# Refining a minibinder against RecX, one side chain at a time

The target is RecX from Betaproteobacteria, a regulator of the recombination protein RecA. The sequence used here may cover only one domain.

Target sequence: MTTALRNKALQHLARRDHSRGELRLKLLPFAEDPSEVDAVLDDFIERGWQSDTRFAEQWVFYRSQRYGPQRLRAELQQKGVSSEIISSVMEEHGDTELEQARALWRRKFGSPPQDPKEKNKQLRFLISRGFSVSVIYKVVGGEDEDY

The binding site spans several helices and their connecting loops. It is rich in arginine and lysine, interspersed with leucines, aromatic residues and glutamines. The binder is a helical protein of 81 residues.

Starting binder: GMSKEEIIAKLAKFIFDNDGMGSQLVAYAIEGMLDPKVDVEQAKEKAREAIEYFEALGLIDEEDEEVRQAVELLREVIESQ

Folding the sequences together gives this model.
Amino acid sequence: MTTALRNKALQHLARRDHSRGELRLKLLPFAEDPSEVDAVLDDFIERGWQSDTRFAEQWVFYRSQRYGPQRLRAELQQKGVSSEIISSVMEEHGDTELEQARALWRRKFGSPPQDPKEKNKQLRFLISRGFSVSVIYKVVGGEDEDY
Amino acid sequence: GMSKEEIIAKLAKFIFDNDGMGSQLVAYAIEGMLDPKVDVEQAKEKAREAIEYFEALGLIDEEDEEVRQAVELLREVIESQ
């Protein structure tokens, strides 16, 4: 019985859902044998305590306020979520990209760029957060006149 | 200098205490160090490789405090004697 590993896993899950891959990486340093970690995770999955789909949905919901779809896909991939789940979750969330980008832009800058240098700065920021080019130009490009 | 076991313990504490992409970066680095055949100098190289990999994926955000702390922690490991 790997009671210490189970307790650590529960402590992580109490804070938020985790993907299998993320939780595995967090438990490995405390295990004598990687198979102990896999056994704990298999049991948690069977009980419904760990779910990649539930994790991905919560991760995207929470982080879409700060990051666009390209960044969120990369984060989920790095956490080991399957491409099938990523595509499904991102499709359900795609309707909010423009709204999220505008809200982030308002918090970070709050005013339209007054010259090309500032415009490029604002564009580069939104690119770095993983928003699509079409959305970025709508938010920064001045085509929306209600500030 | 820091032994491999001390490095792993310090990094594991960061992973336990944090929940974001910084924790993920450190966890990725630790996985490369767990093989008993990896010595302390190879562990430092795994830390460097982890930073480079996350940079290539676009996952290093300077405005993310946890990520900055993770990168700083890994660099301290890389530069330790």

All structures and outcomes here are computed, with each effect estimated by comparing predicted interfaces, and nothing is measured. Each variant makes one change to the baseline, the best design so far.

## A27L

A27, in the binder's second helix, rests against target L25. It seems that leucine here is strongly unfavorable to predicted binding, so the baseline keeps alanine.

The leucine reaches target K26 as well as L25, but binder A12 loses target F30, and binder N18 loses its backbone hydrogen bond to K26. The larger side chain probably props apart surfaces that fit closely around a methyl group.

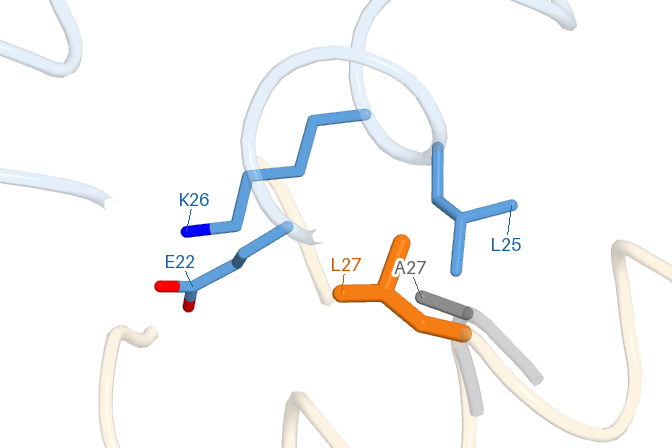
A27L beside target E22, L25 and K26, with the old side chain gray, the new one orange and target residues blue. Only one of the repeated predictions is pictured each time, with dashes for its possible hydrogen bonds; the text counts only contacts that most of the models share.

## E63D

Binder loop residue E63 forms salt bridges with target K108 and R129. With aspartate, the prediction is essentially unchanged binding, and the baseline stays.

Aspartate keeps the charge but is one carbon shorter, and only grazes target F125 and R129. The salt bridges apparently contribute little, perhaps because water competes well for these charges.

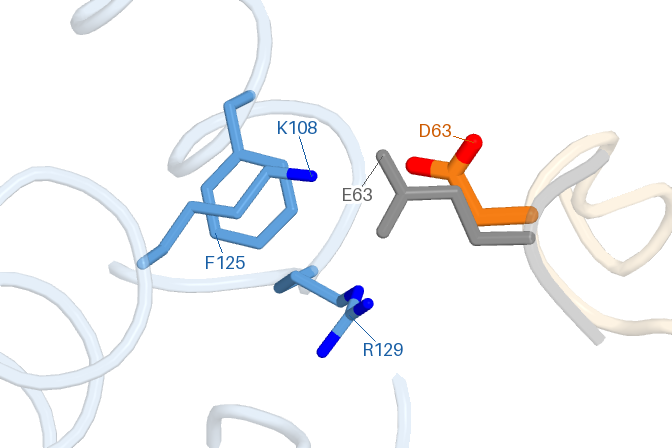
E63D with target K108, F125 and R129.

## E31M

In the binder's second helix, E31 forms a salt bridge with target R24 and lies against target L25. With methionine, modelled binding drops sharply, and the change is discarded.

Methionine touches target L25 and L28 but cannot pair with R24, and binder A12 slips off target F30. In this baseline, the extra nonpolar contact seems too little to offset those losses.

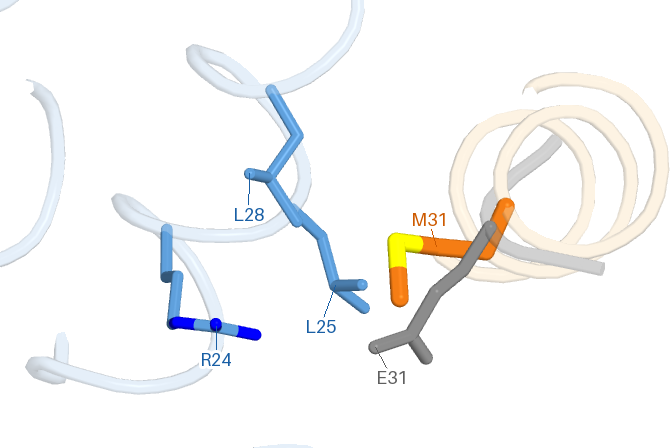
E31M with target R24, L25 and L28.

## M21T

M21, early in the binder's second helix, nestles against target W59 and E75. Threonine appears highly unfavorable to predicted binding, so methionine stays.

The threonine merely brushes target R63. Binder L57 picks up target Q78, but binder Q24 loses its hydrogen bonds to the Q78 backbone and to target K79. A short, branched side chain probably cannot fill the space beside the tryptophan, which may unsettle the neighboring polar contacts.

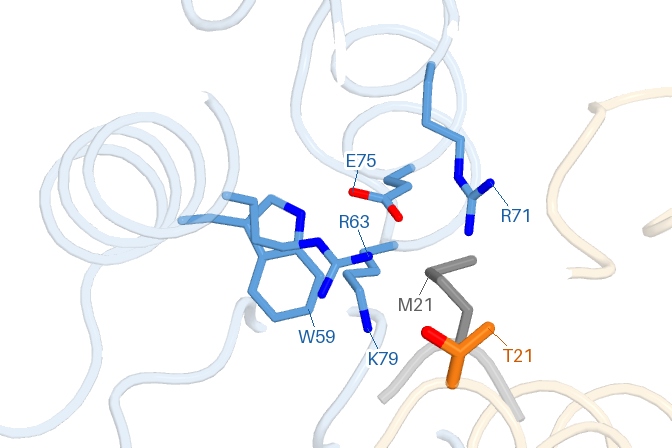
M21T with target W59, R63, R71, E75 and K79.

## D61Q

In a binder loop, D61 sits against target Y67, hydrogen-bonds to it and forms a salt bridge with target R129. The call for glutamine is weaker predicted binding, and the baseline stands.

Glutamine turns to target S128, touching it and hydrogen-bonding to its backbone. The bond from binder N18 to target K26 disappears, as does the salt bridge from binder E63 to target K108. A short, negative side chain likely holds this loop better against its basic surroundings.

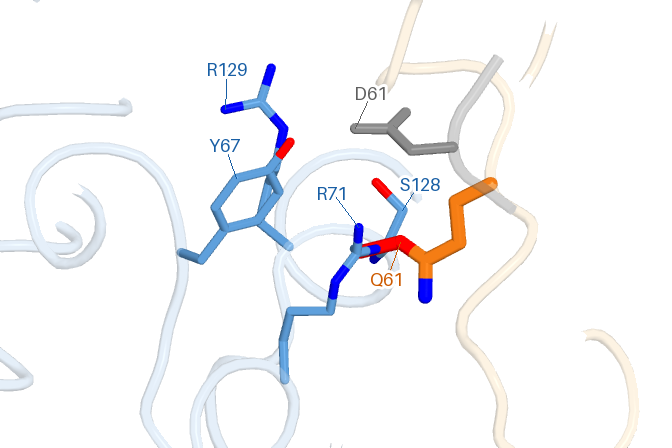
D61Q with target Y67, R71, S128 and R129.

## L59D

L59, in the same binder loop, lies against target R71, A74, E75 and Q78. Expected binding falls steeply with aspartate, so leucine is retained.

The variant cannot be placed reliably on the target, leaving no new contacts to interpret. Leucine presumably covers the nonpolar stems of these mostly polar residues, whereas a carboxylate would be costly to bury, especially near E75.

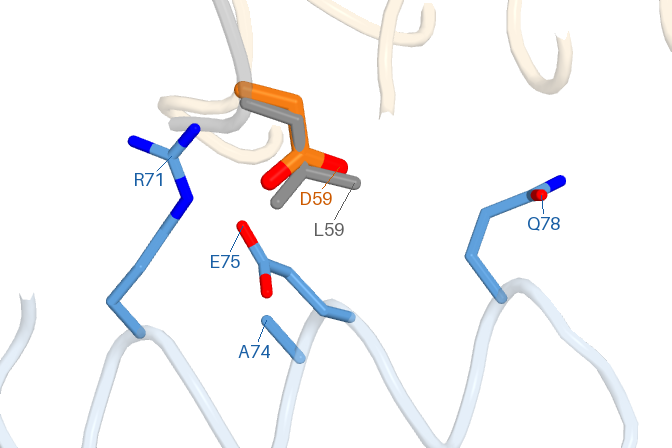
L59D laid onto the baseline's pose, with target R71, A74, E75 and Q78.

## Y28N

Y28, in the binder's second helix, only skims target L25 and Q78. Asparagine seems favorable to predicted binding, and this variant becomes the baseline.

N28 hydrogen-bonds to target Q78. Binder G20 gains a backbone hydrogen bond to target K79, and binder L57 settles against Q78. Meanwhile, binder A12, F16 and D19 lose packing against target F30, Q11 and R15, respectively. Trading a poorly engaged ring for a compact amide may let the binder sit more snugly around Q78.

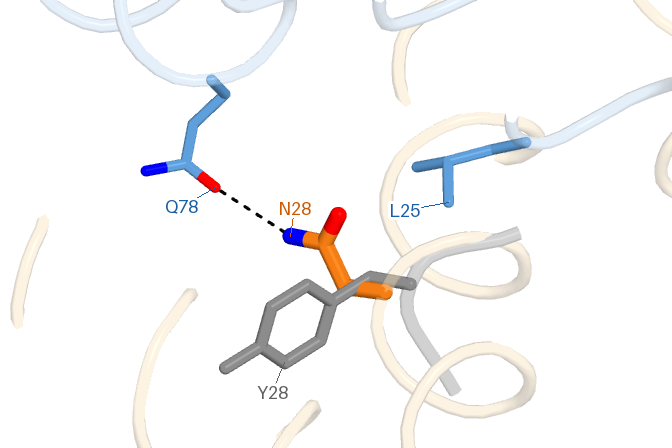
Y28N with target L25 and Q78.

## R68K

R68, in the binder's fourth helix, makes no lasting contact with the target. For lysine, the computed verdict is about equal binding, so the baseline keeps arginine.

Lysine also stays clear of the target. A swap that preserves charge away from the interface would be expected to matter little.

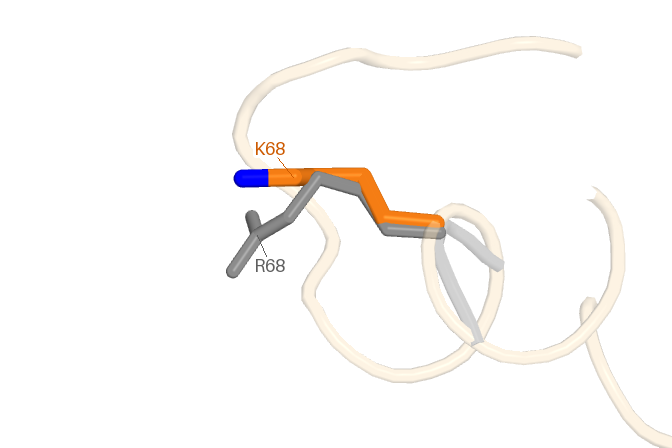
R68K, with no target residue near enough to be drawn.

## L59N

In the current baseline, binder L59 leans on target R71 and Q78. Predicted binding plunges with asparagine, and the change is dropped.

As with aspartate, no trustworthy bound arrangement emerges. Since asparagine is neutral, charge alone cannot explain both results. The likelier common cause is the loss of leucine's hydrophobic bulk.

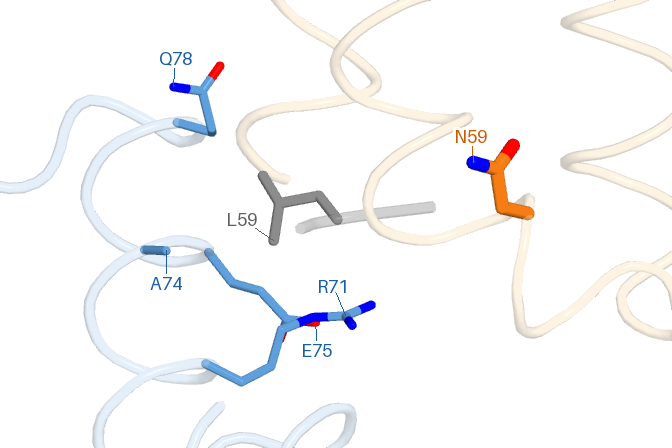
L59N laid onto the baseline's pose, with target R71, A74, E75 and Q78.

## I15A

I15, in the binder's first helix, presses against target K26. Alanine in this position looks favorable to predicted binding and is carried forward alongside N28.

A15 has only glancing contact with target H12 and K26, while neighboring binder F16 regains target Q11. Removing a branched side chain may let the helix settle more comfortably, so a contact is not necessarily worth keeping just because it exists.

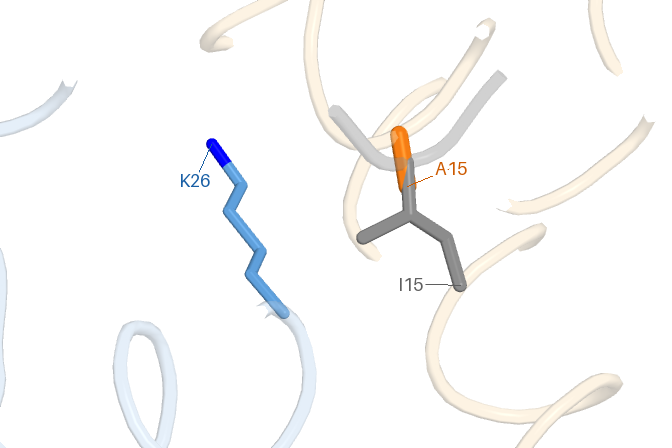
I15A beside target K26.

## Y53K

Y53, in the binder's third helix, scarcely reaches target Q78. The prediction for lysine is improved binding, and K53 joins the baseline.

Lysine has the same marginal contact with Q78, so the contacts do not explain the gain. Lysine generally suits an exposed helical position, but that is only a possible reason.

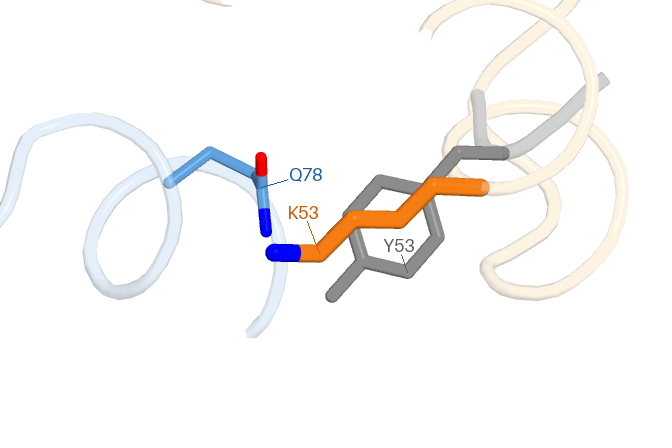
Y53K beside target Q78.

## E63Q

Binder E63 still pairs with target K108 and R129. With glutamine, modelled binding stays about where it was, and glutamate remains.

Glutamine keeps the length, removes the charge and only just reaches R129. Together with the aspartate variant, this suggests that the salt bridges here are dispensable.

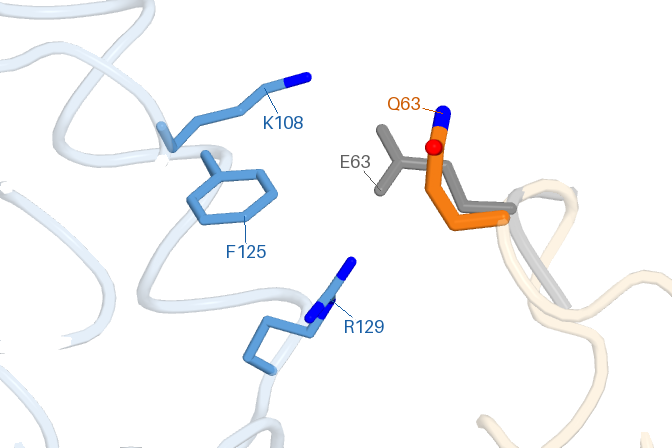
E63Q with target K108, F125 and R129.

## E31Y

In this baseline, binder E31 touches target L25 but no longer forms a salt bridge with R24. Tyrosine appears inconsequential for predicted binding and is not adopted.

The ring lies against target L25 and L28, as methionine did. The milder outcome may reflect having no salt bridge left to lose, though the side chain and the baseline both differ. Neither variant shows a net benefit from reaching L28.

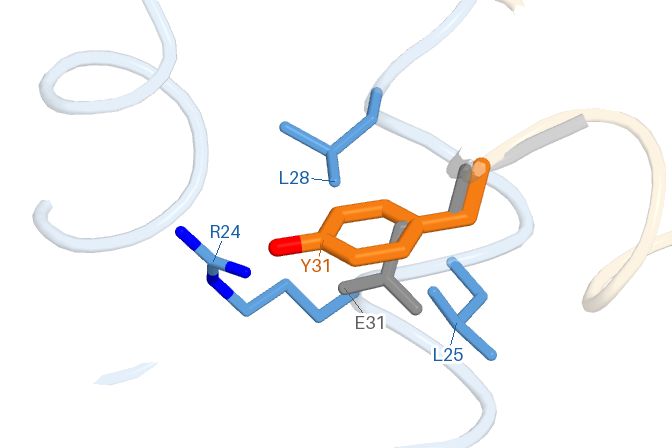
E31Y with target R24, L25 and L28.

## D61K

Binder D61 now contacts the target through its hydrogen bond to Y67. For lysine, the computed result is far weaker binding, so aspartate stays.

The model finds no convincing placement for this variant. A long, positive side chain probably loses the Y67 bond and is repelled by nearby target R71 and R129. That would fit the smaller penalty for neutral glutamine.

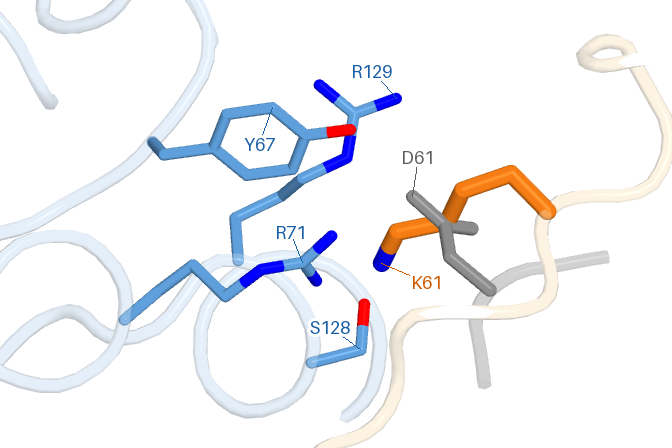
D61K laid onto the baseline's pose, with target Y67, R71, S128 and R129.

## F16T

F16, in the binder's first helix, spreads across target K8, Q11 and H12, and makes a backbone hydrogen bond to target R15. Expected binding holds roughly steady with threonine, and the baseline is unchanged.

Threonine retains only the contact with H12. The contacts do not explain why so much can go at so little cost, though the ring may simply lie on an exposed edge.

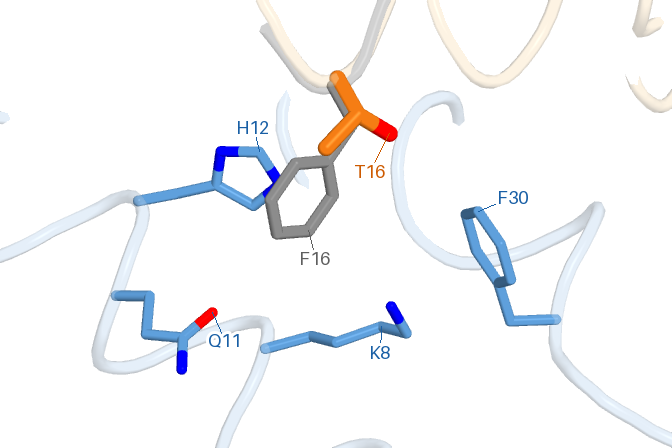
F16T with target K8, Q11, H12 and F30.

## Q24R

Q24, in the binder's second helix, fits against target Q78 and K79, hydrogen-bonding to K79 and to the Q78 backbone. Arginine seems strongly unfavorable to predicted binding and is rejected.

It keeps the packing and the Q78 bond and also reaches target L25, but loses the K79 bond. Binder D19 gains a hydrogen bond to target H18, and binder L59 gains contact with target A74. These additions apparently cannot compensate for putting a bulky positive group, unable to accept a hydrogen bond, next to a lysine.

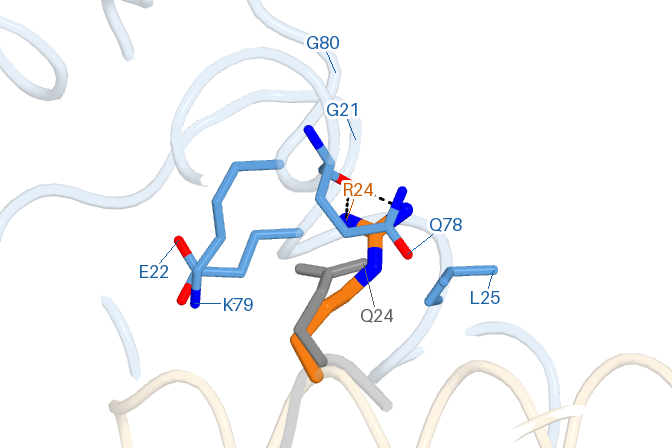
Q24R with target E22, L25, Q78 and K79.

## The resulting design

The best design overall carries Y28N, I15A and Y53K. It is predicted to bind far better than the starting design, and its interface is modelled with confidence.

Final binder: GMSKEEIIAKLAKFAFDNDGMGSQLVANAIEGMLDPKVDVEQAKEKAREAIEKFEALGLIDEEDEEVRQAVELLREVIESQ

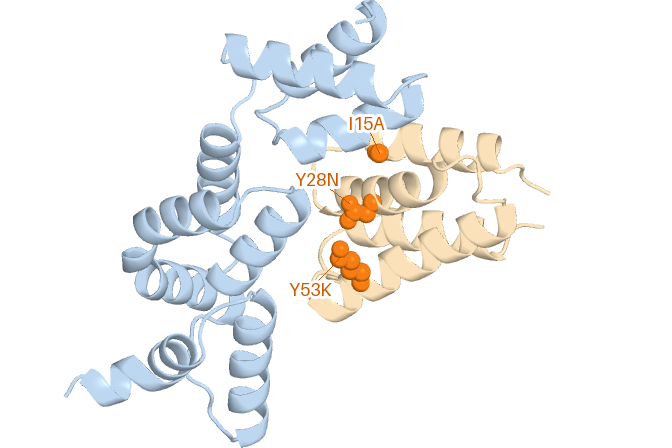
The whole final complex, with the target pale blue, the binder pale orange and the side chains that differ from the start as orange spheres.

## What this target wants

The predictions favor a close fit around target Q78. On the binder, that means hydrophobic L59 against target R71 and Q78, long and flexible M21 against target W59 and E75, and neutral amides at 24 and 28 for hydrogen bonds to target Q78 and, from Q24, K79. They also favor aspartate at 61 facing target Y67, alanine at 15 and 27 near target K26 and L25, and lysine over tyrosine at 53, for unclear reasons.

Binder D19 forms salt bridges with target R15 and K26, while binder A12, I30 and L34 cover the target's L28, P29 and F30 patch. These positions were never varied, so their importance is untested. Binder positions 16, 63 and 68 tolerate the changes tried, and 31 accepts tyrosine in a baseline without the R24 salt bridge.

The predictions argue against extra bulk at 27, a short polar residue at 21 or 59, methionine in place of a salt-bridging E31, glutamine at 61 and, especially, positive charge at 24 or 61. Across these variants, fit and charge are better guides to predicted binding than the sheer amount of contact.